Substitutions in a minibinder against an Actinomycetes DUF2505 domain-containing protein

The target is a DUF2505 domain-containing protein from Actinomycetes.

Target sequence: MMIELGLTHPAPPPAVFEMLTDPEFIALRCASSEALSFTQSVTTTGPETVVEVERTLSTAELPELLRNFARNGIKVHETLTWGPPAADGARDVQVALDFVGQPMKMRGTMRLVATPEGSALAVRAELKAAIPLLGGKIEKVTAPFIISAIETEEKVGHEWLTSR

Starting binder sequence: MNLRRVLRALAHLREARRELERAVRELAERGDADAERTLETLERLYDLTLRVIAESAGYTYRADYRVRGGALERTVRARLERLP

The two are predicted to dock like this:
């Protein structure tokens, strides 16, 4: 299942990159997602920056289909690999989301580019559940939670960029 | 969590952190021995600010900061756990 979103931020790409890779911002967006727990890591090596977030999600708020699938709780590992800036400040990002211990993952890209109003962040990723007969249904039920998490990050980003 | 209140409370600490990050980079590029001491101060500031964020959101704060190599290759790790 393809997940496609267009996000906006009221700042140029260098400022948005700085925010999205800031450990304090990452903690704020994770706390805003109401996870039971989370861990984070930001590693910069040369021109590459890797953001890793692992969250433990409550199963109590999930549809029964997802709860039965992940009876031992749901642990989700996010990896964002930020490539170097282009001359105009644009950046490509490799996106990976892993449902730990489950045959479900998301893989794709994001692209951060300048706009007259600040920046646009285009998300394009494939959510795949490798489960016979049920995979497509699980993907359809899961996608709204992923989209909501991405939209929460956008909202936190707007607050961060407009607060001084 | 009141996001705006948290961001306002941390505004001056965030600016200080950014100044320390710049200082570490500059000192390390010159090979100045003070880079390591400044980095330790930066780690303590991250610990303080992440703890404020966690406690404001109702989480228990635990951190395990690891710094590797010179000033340009650093890893910052933090763990935030919600109270039962």
């Amino acid at each position: 299942m393809m997940i496609e979103l267009g996000l906006t931020h009221p700042a140029p790409p260098p400022a948005v990159f700085e925010m999205l890779t800031d450990p304090e911002f990452i903690a704020l967006r994770c706390a805003s997602s109401e996870a039971l727990s989370f861990t984070q890591s930001v590693t910069t090596t040369g021109p590459e920056t890797v953001v890793e977030v692992e969250r433990t999600l409550s199963t109590a708020e999930l549809p029964e289909l997802l709860r039965n699938f992940a009876r031992n709780g749901i642990k989700v590992h996010e990896t964002l690999t930020w490539g170097p800036p282009a001359a105009d400040g644009a950046r490509d990002v490799q996106v990976a989301l892993d449902f730990v211990g489950q045959p479900m993952k998301m893989r794709g890209t994001m692209r951060l580019v300048a706009t007259p109003e600040g920046s646009a962040l285009a998300v394009r990723a494939e959510l795949k559940a490798a489960i016979p007969l049920l995979g497509g249904k699980i993907e359809k039920v899961t996608a709204p939670f992923i989209i909501s998490a991405i939209e929460t990050e956008e909202k936190v980003g707007h607050e961060w960029l407009t607060s001084r | 969590m009141n996001l705006r209140r948290v961001l306002r409370a941390l505004a001056h600490l965030r600016e200080a952190r950014r100044e320390l990050e710049r200082a570490v980079r500059e000192l390390a590029e010159r090979g100045d021995a003070d880079a390591e001491r400044t980095l330790e101060t930066l780690e303590r500031l991250y610990d303080l600010t992440l703890r404020v964020i966690a406690e404001s959101a109702g989480y228990t704060y635990r951190a395990d900061y690891r710094v590797r190599g010179g000033a340009l290759e650093r890893t910052v790790r933090a763990r935030l756990e919600r109270l039962p």

All structures and outcomes described here are predictions from a structural model and remain unverified by experiment.

In round 1, when Y46W is introduced into the binder, the predicted complex is much weaker. Y46, in the binder's second helix, rests on target P23. The variant cannot be placed reliably, perhaps because the larger indole does not fit there.

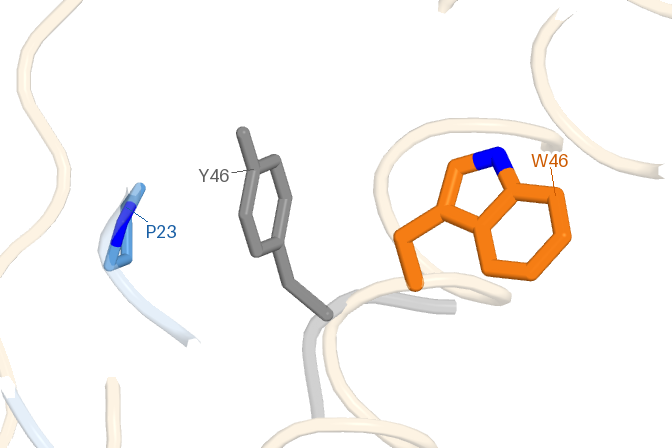
Y46W near target P23, with the old side chain gray, the new one orange and target residues blue. In every panel, a dashed line is a polar contact in that particular model; a bond that most other predictions lack is treated as absent in the text.

In round 2, the prediction for R4N/A78S is that binding is sharply down. R4, in the binder's first helix, forms a salt bridge with target E159, while A78, in its second strand, hydrogen-bonds backbone to backbone with target Q40. Asparagine removes the charge and serine adds a hydroxyl, but no dependable pose emerges and neither can be singled out.

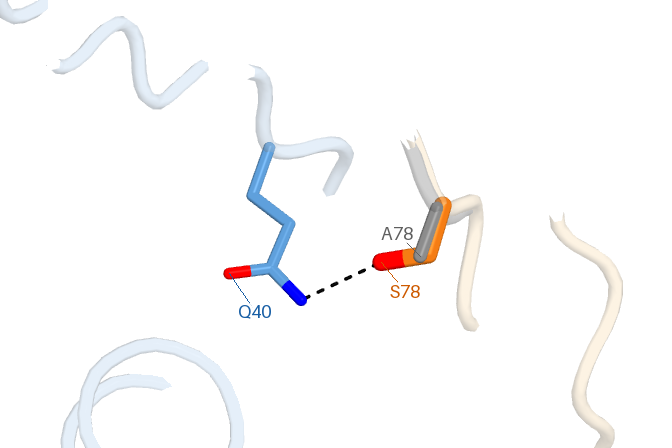
A78S beside target Q40.

Round 3, R79L, is predicted to be a major setback. Binder R79 lies against target T39, and leucine replaces it with a shorter, nonpolar group. The variant's position is uncertain, and the original contact does not explain so large a loss.

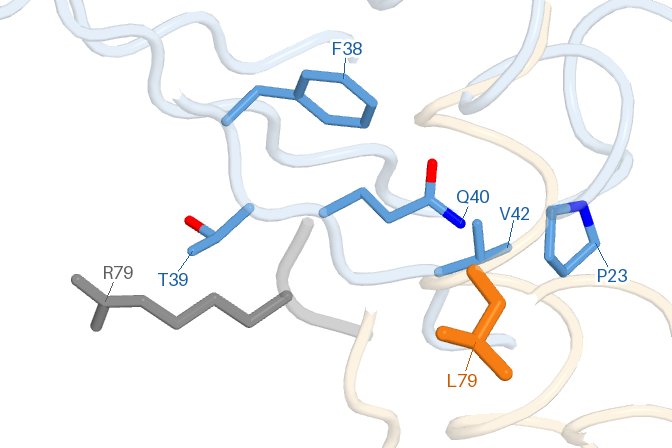
R79L laid onto the earlier pose, with target P23, F38, T39, Q40 and V42.

In round 4, modelling places L50V below the running best, still the starting design. L50, in the binder's second helix, packs against target E24. No clear binding mode is found; valine has less reach and suits helices less well, and either could matter.

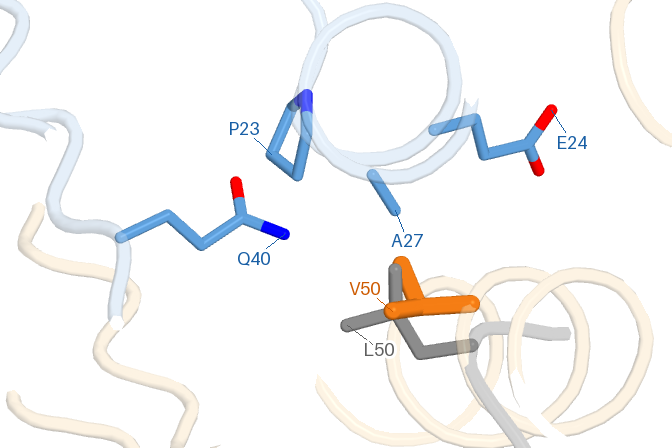
L50V with target P23, E24, A27 and Q40.

With L3F/I53A in round 5, the binder is expected to hold the target less avidly. Binder L3 contacts target V156 and E159, and binder I53 covers target E24, A27 and L28. The variant has no settled pose, so crowding by phenylalanine and a gap left by alanine both remain possible.

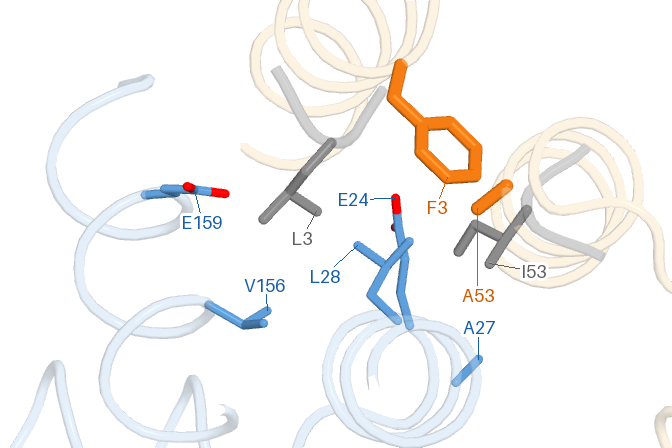
L3F/I53A with target E24, A27, L28, V156 and E159.

In round 6, predicted engagement of the target by the R74K/A78V variant wanes steeply. Binder R74 and A78 pair through their backbones with target T44 and Q40. Lysine and valine could in principle keep those bonds, yet the complex is not modelled convincingly, and the cause is unresolved.

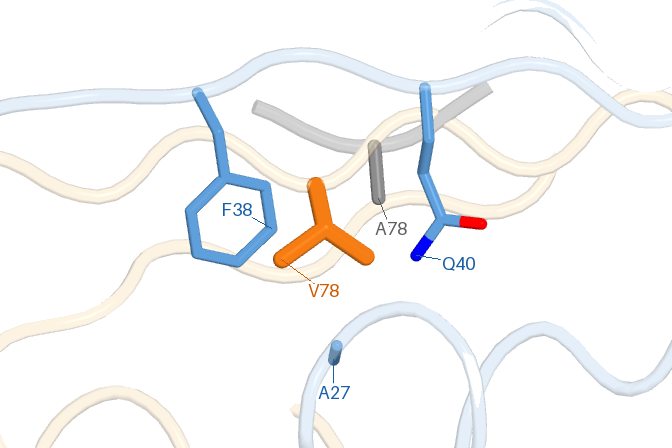
A78V with target A27, F38 and Q40.

In round 7, when L7Y/L72M is introduced, the modelled complex is far weaker. Binder L7 nestles among target L28, E159 and W160, whereas binder L72 only grazes target T44. Tyrosine may be too bulky or polar for its site, although the uncertain pose and the paired change leave this open.

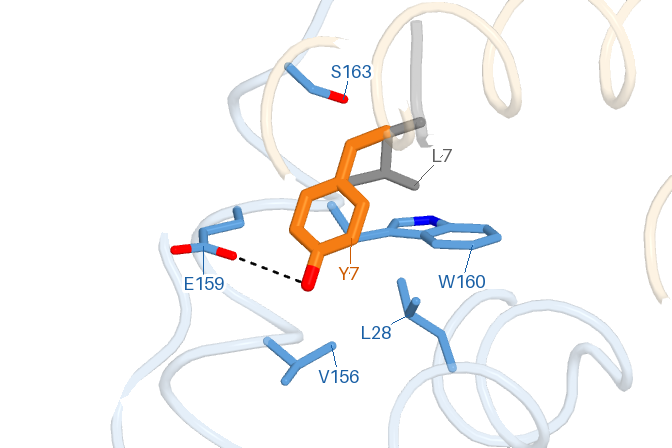
L7Y with target L28, V156, E159, W160 and S163.

In round 8, the prediction for L80F/R82Q is that binding is up. Both positions, on the binder's second strand, keep their backbone bonds to target F38 and L36. Where binder L80 packs only on target F38, phenylalanine also reaches target A27 and Q40, while binder Q82 lies on target L36 as arginine does. Broader aromatic packing is a plausible, though not isolated, cause. The pair is carried forward.

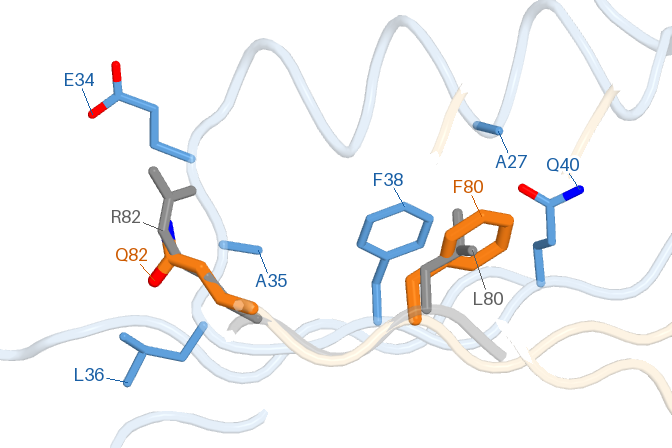
L80F/R82Q with target A27, E34, A35, L36, F38 and Q40.

Round 9, V6G/T49R, amounts to a large predicted setback. Binder V6 brushes target L28, and binder T49 packs on and hydrogen-bonds to target E24. Glycine may loosen the first helix, and arginine may be too long despite its complementary charge, but there is no trustworthy pose to check.

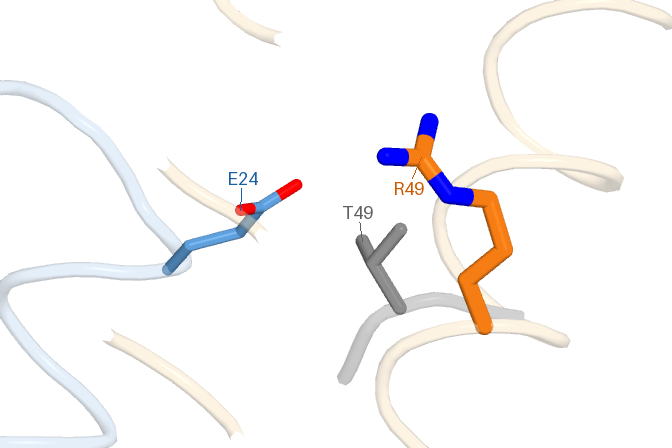
T49R laid onto the earlier pose, beside target E24.

In round 10, E73H/Q82I is computed to fall below the running best. Binder H73 gains a hydrogen bond to the backbone of target T44, which glutamate only skims, and binder I82 retains the contacts with target L36. Elsewhere, binder M1 and L3 leave target L28, and binder L50 leaves target E24. These losses may outweigh the gains.

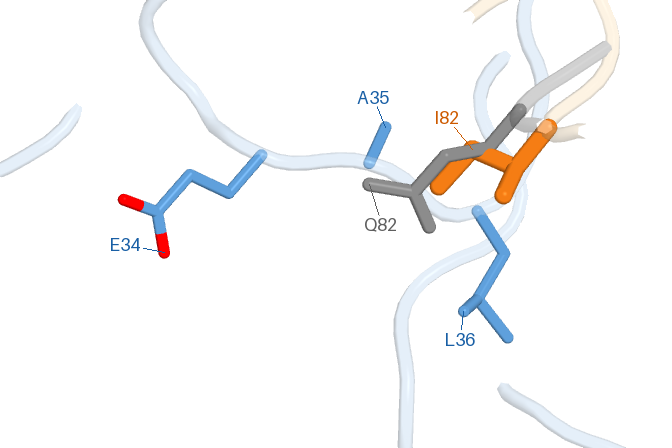
Q82I with target E34, A35 and L36.

With V76D in round 11, the binder is predicted to bind less avidly. Binder V76 packs on target P23 and pairs with the backbone of target V42; aspartate holds neither contact. Binder R74 also loses its backbone bond to target T44. A charged residue that is a poor strand former probably unsettles this region.

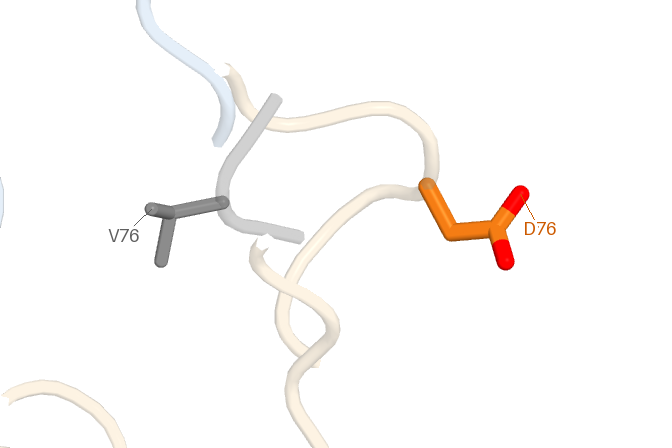
V76D, with the old binder laid onto the new pose and no target residue close enough to draw.

In round 12, modelled engagement by the T75I/Q82R variant intensifies. The restored binder R82 keeps its hold on target L36 and adds a hydrogen bond to the backbone of target E34, plausibly through its longer reach. Binder I75 gives up threonine's bond to target T43, and binder R74 and V76 lose their backbone pairing, so the contacts only partly explain the gain. Both substitutions are kept.

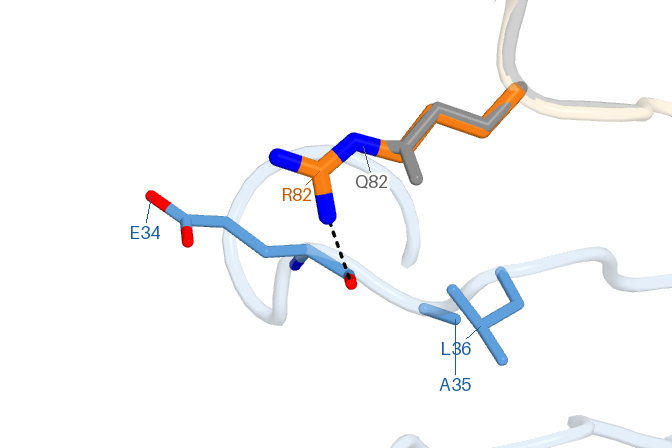
Q82R with target E34, A35 and L36.

In round 13, when F80M is introduced, the complex is predicted to be considerably weaker. Methionine retains the backbone bond to target F38 and the packing on target A27 and F38, but misses target Q40. Leucine also lacks that contact, suggesting that a broad, rigid ring fills this site best.

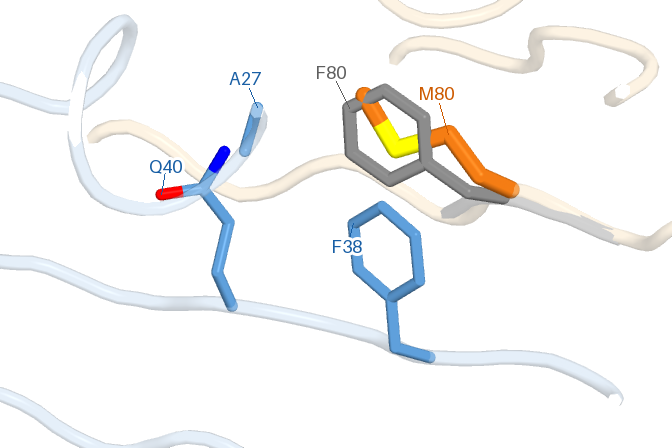
F80M with target A27, F38 and Q40.

In round 14, R17F/L50M sends predicted binding markedly down. Binder R17 forms salt bridges with target D22 and E24, whereas phenylalanine makes no lasting contact. Binder M50 adds target P23 to leucine's packing on target E24. Binder R14 takes up the acidic pair, but binder L3 loses target V156 and E159. Removing the charge is a likely, though unseparated, contributor.

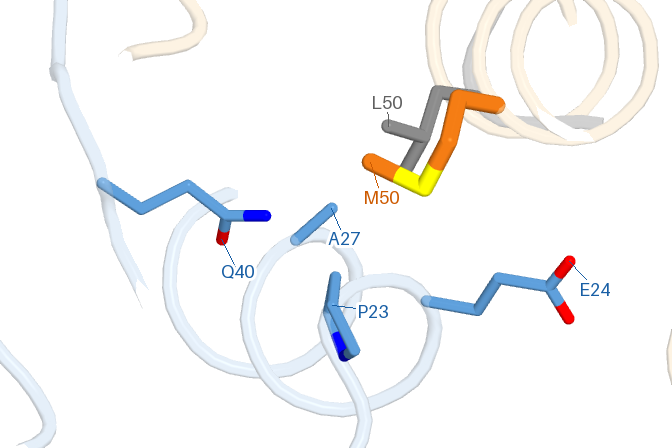
L50M with target P23, E24, A27 and Q40.

For round 15, R4E/A78N, the model indicates a severe setback. Binder E4 loses arginine's salt bridge to target E159, which it would be expected to repel. Binder N78 keeps the backbone bond to target Q40 and adds packing there. Either change could be responsible.

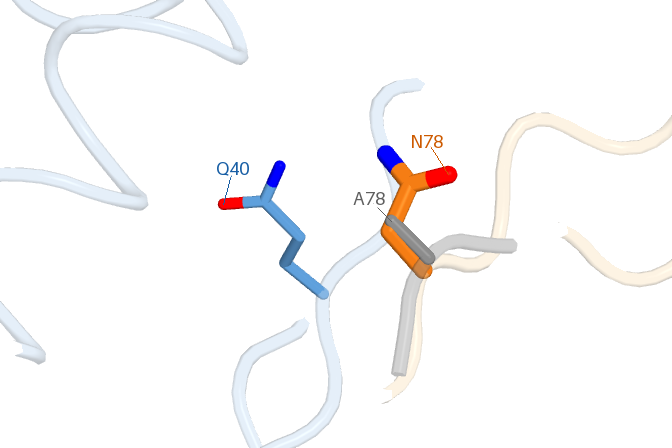
A78N beside target Q40.

In round 16, modelling places E21K far above the running best. E21, in the binder's first helix, sits near the like charge of target E18, whereas lysine forms salt bridges with target E18 and D22. Binder L10 and R14 also gain contacts with target E24. Turning repulsion into attraction probably explains the gain, and K21 is retained.

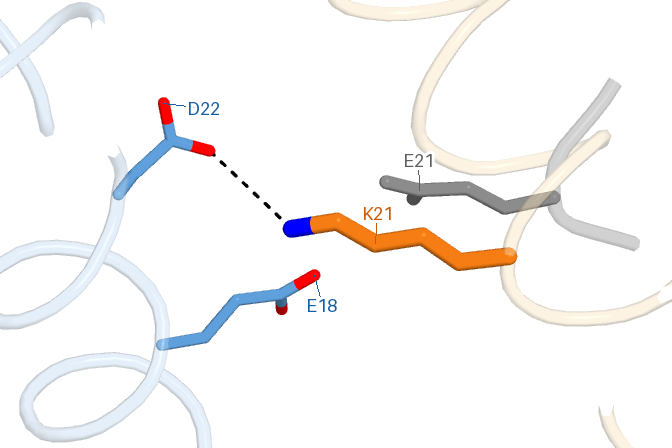
E21K with target E18 and D22.

With R4S in round 17, the binder is expected to bind about as before. Serine replaces the salt bridge and packing at target E159 with a hydrogen bond. The positive charge thus appears dispensable in this background, so its removal alone may not explain rounds 2 and 15. The running best keeps R4.

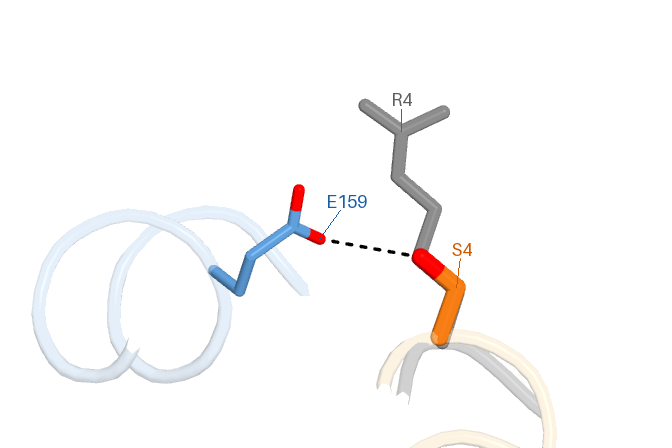
R4S beside target E159.

In round 18, predicted engagement by the V6I variant wanes greatly. Isoleucine, like valine, makes only glancing contact with target L28. Binder M1 loses target L28 and binder R14 its salt bridge with target E24, hinting at a shifted helix, but the contacts do not account for the size of the loss.

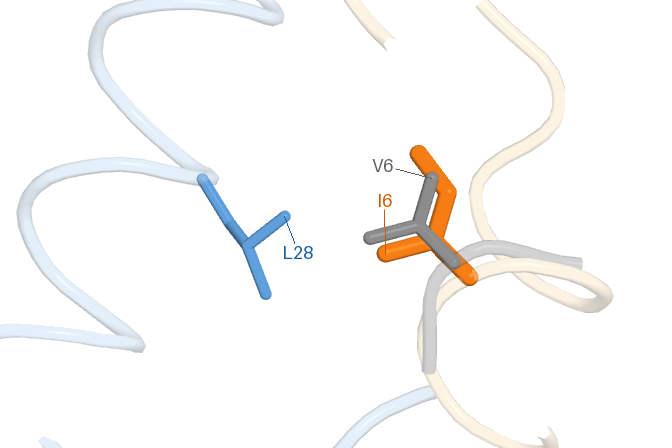
V6I beside target L28.

The best design overall is E21K/T75I/L80F, from round 16, and it is predicted to bind far better than the start.

Final binder sequence: MNLRRVLRALAHLREARRELKRAVRELAERGDADAERTLETLERLYDLTLRVIAESAGYTYRADYRVRGGALERIVRARFERLP

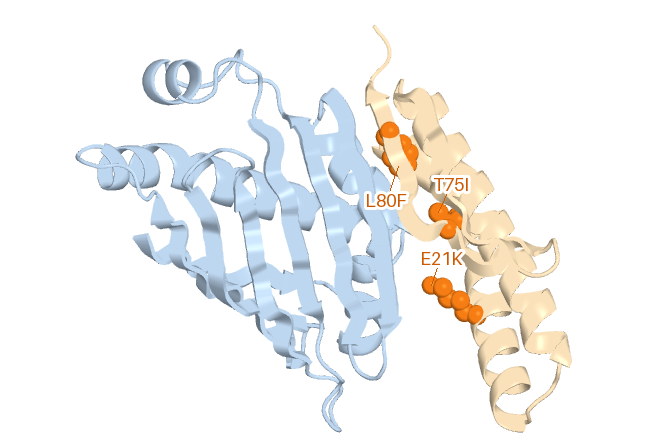
The final complex, with the target pale blue, the binder pale orange and side chains that differ from the start as orange spheres.

The predictions favor a binder that meets the acidic patch of target E18, D22 and E24 with positive side chains, supplied by binder R14, R17 and K21. They also favor a strand paired with the backbone of target L36, F38 and Q40, carrying an aromatic ring at binder position 80 and a long basic residue at 82, near target E34. Binder L3, L7 and I53 provide aliphatic packing around target L28, while binder Y46 and L50 cover target P23. Binder position 4 accepts arginine or serine.

The predictions disfavor acidic residues at binder positions 21 and 76, methionine at 80, and even the modest changes V6I, Y46W, L50V and R79L. Alanine is the safest choice at binder position 78, since every replacement fares badly, although each is tested only alongside another substitution.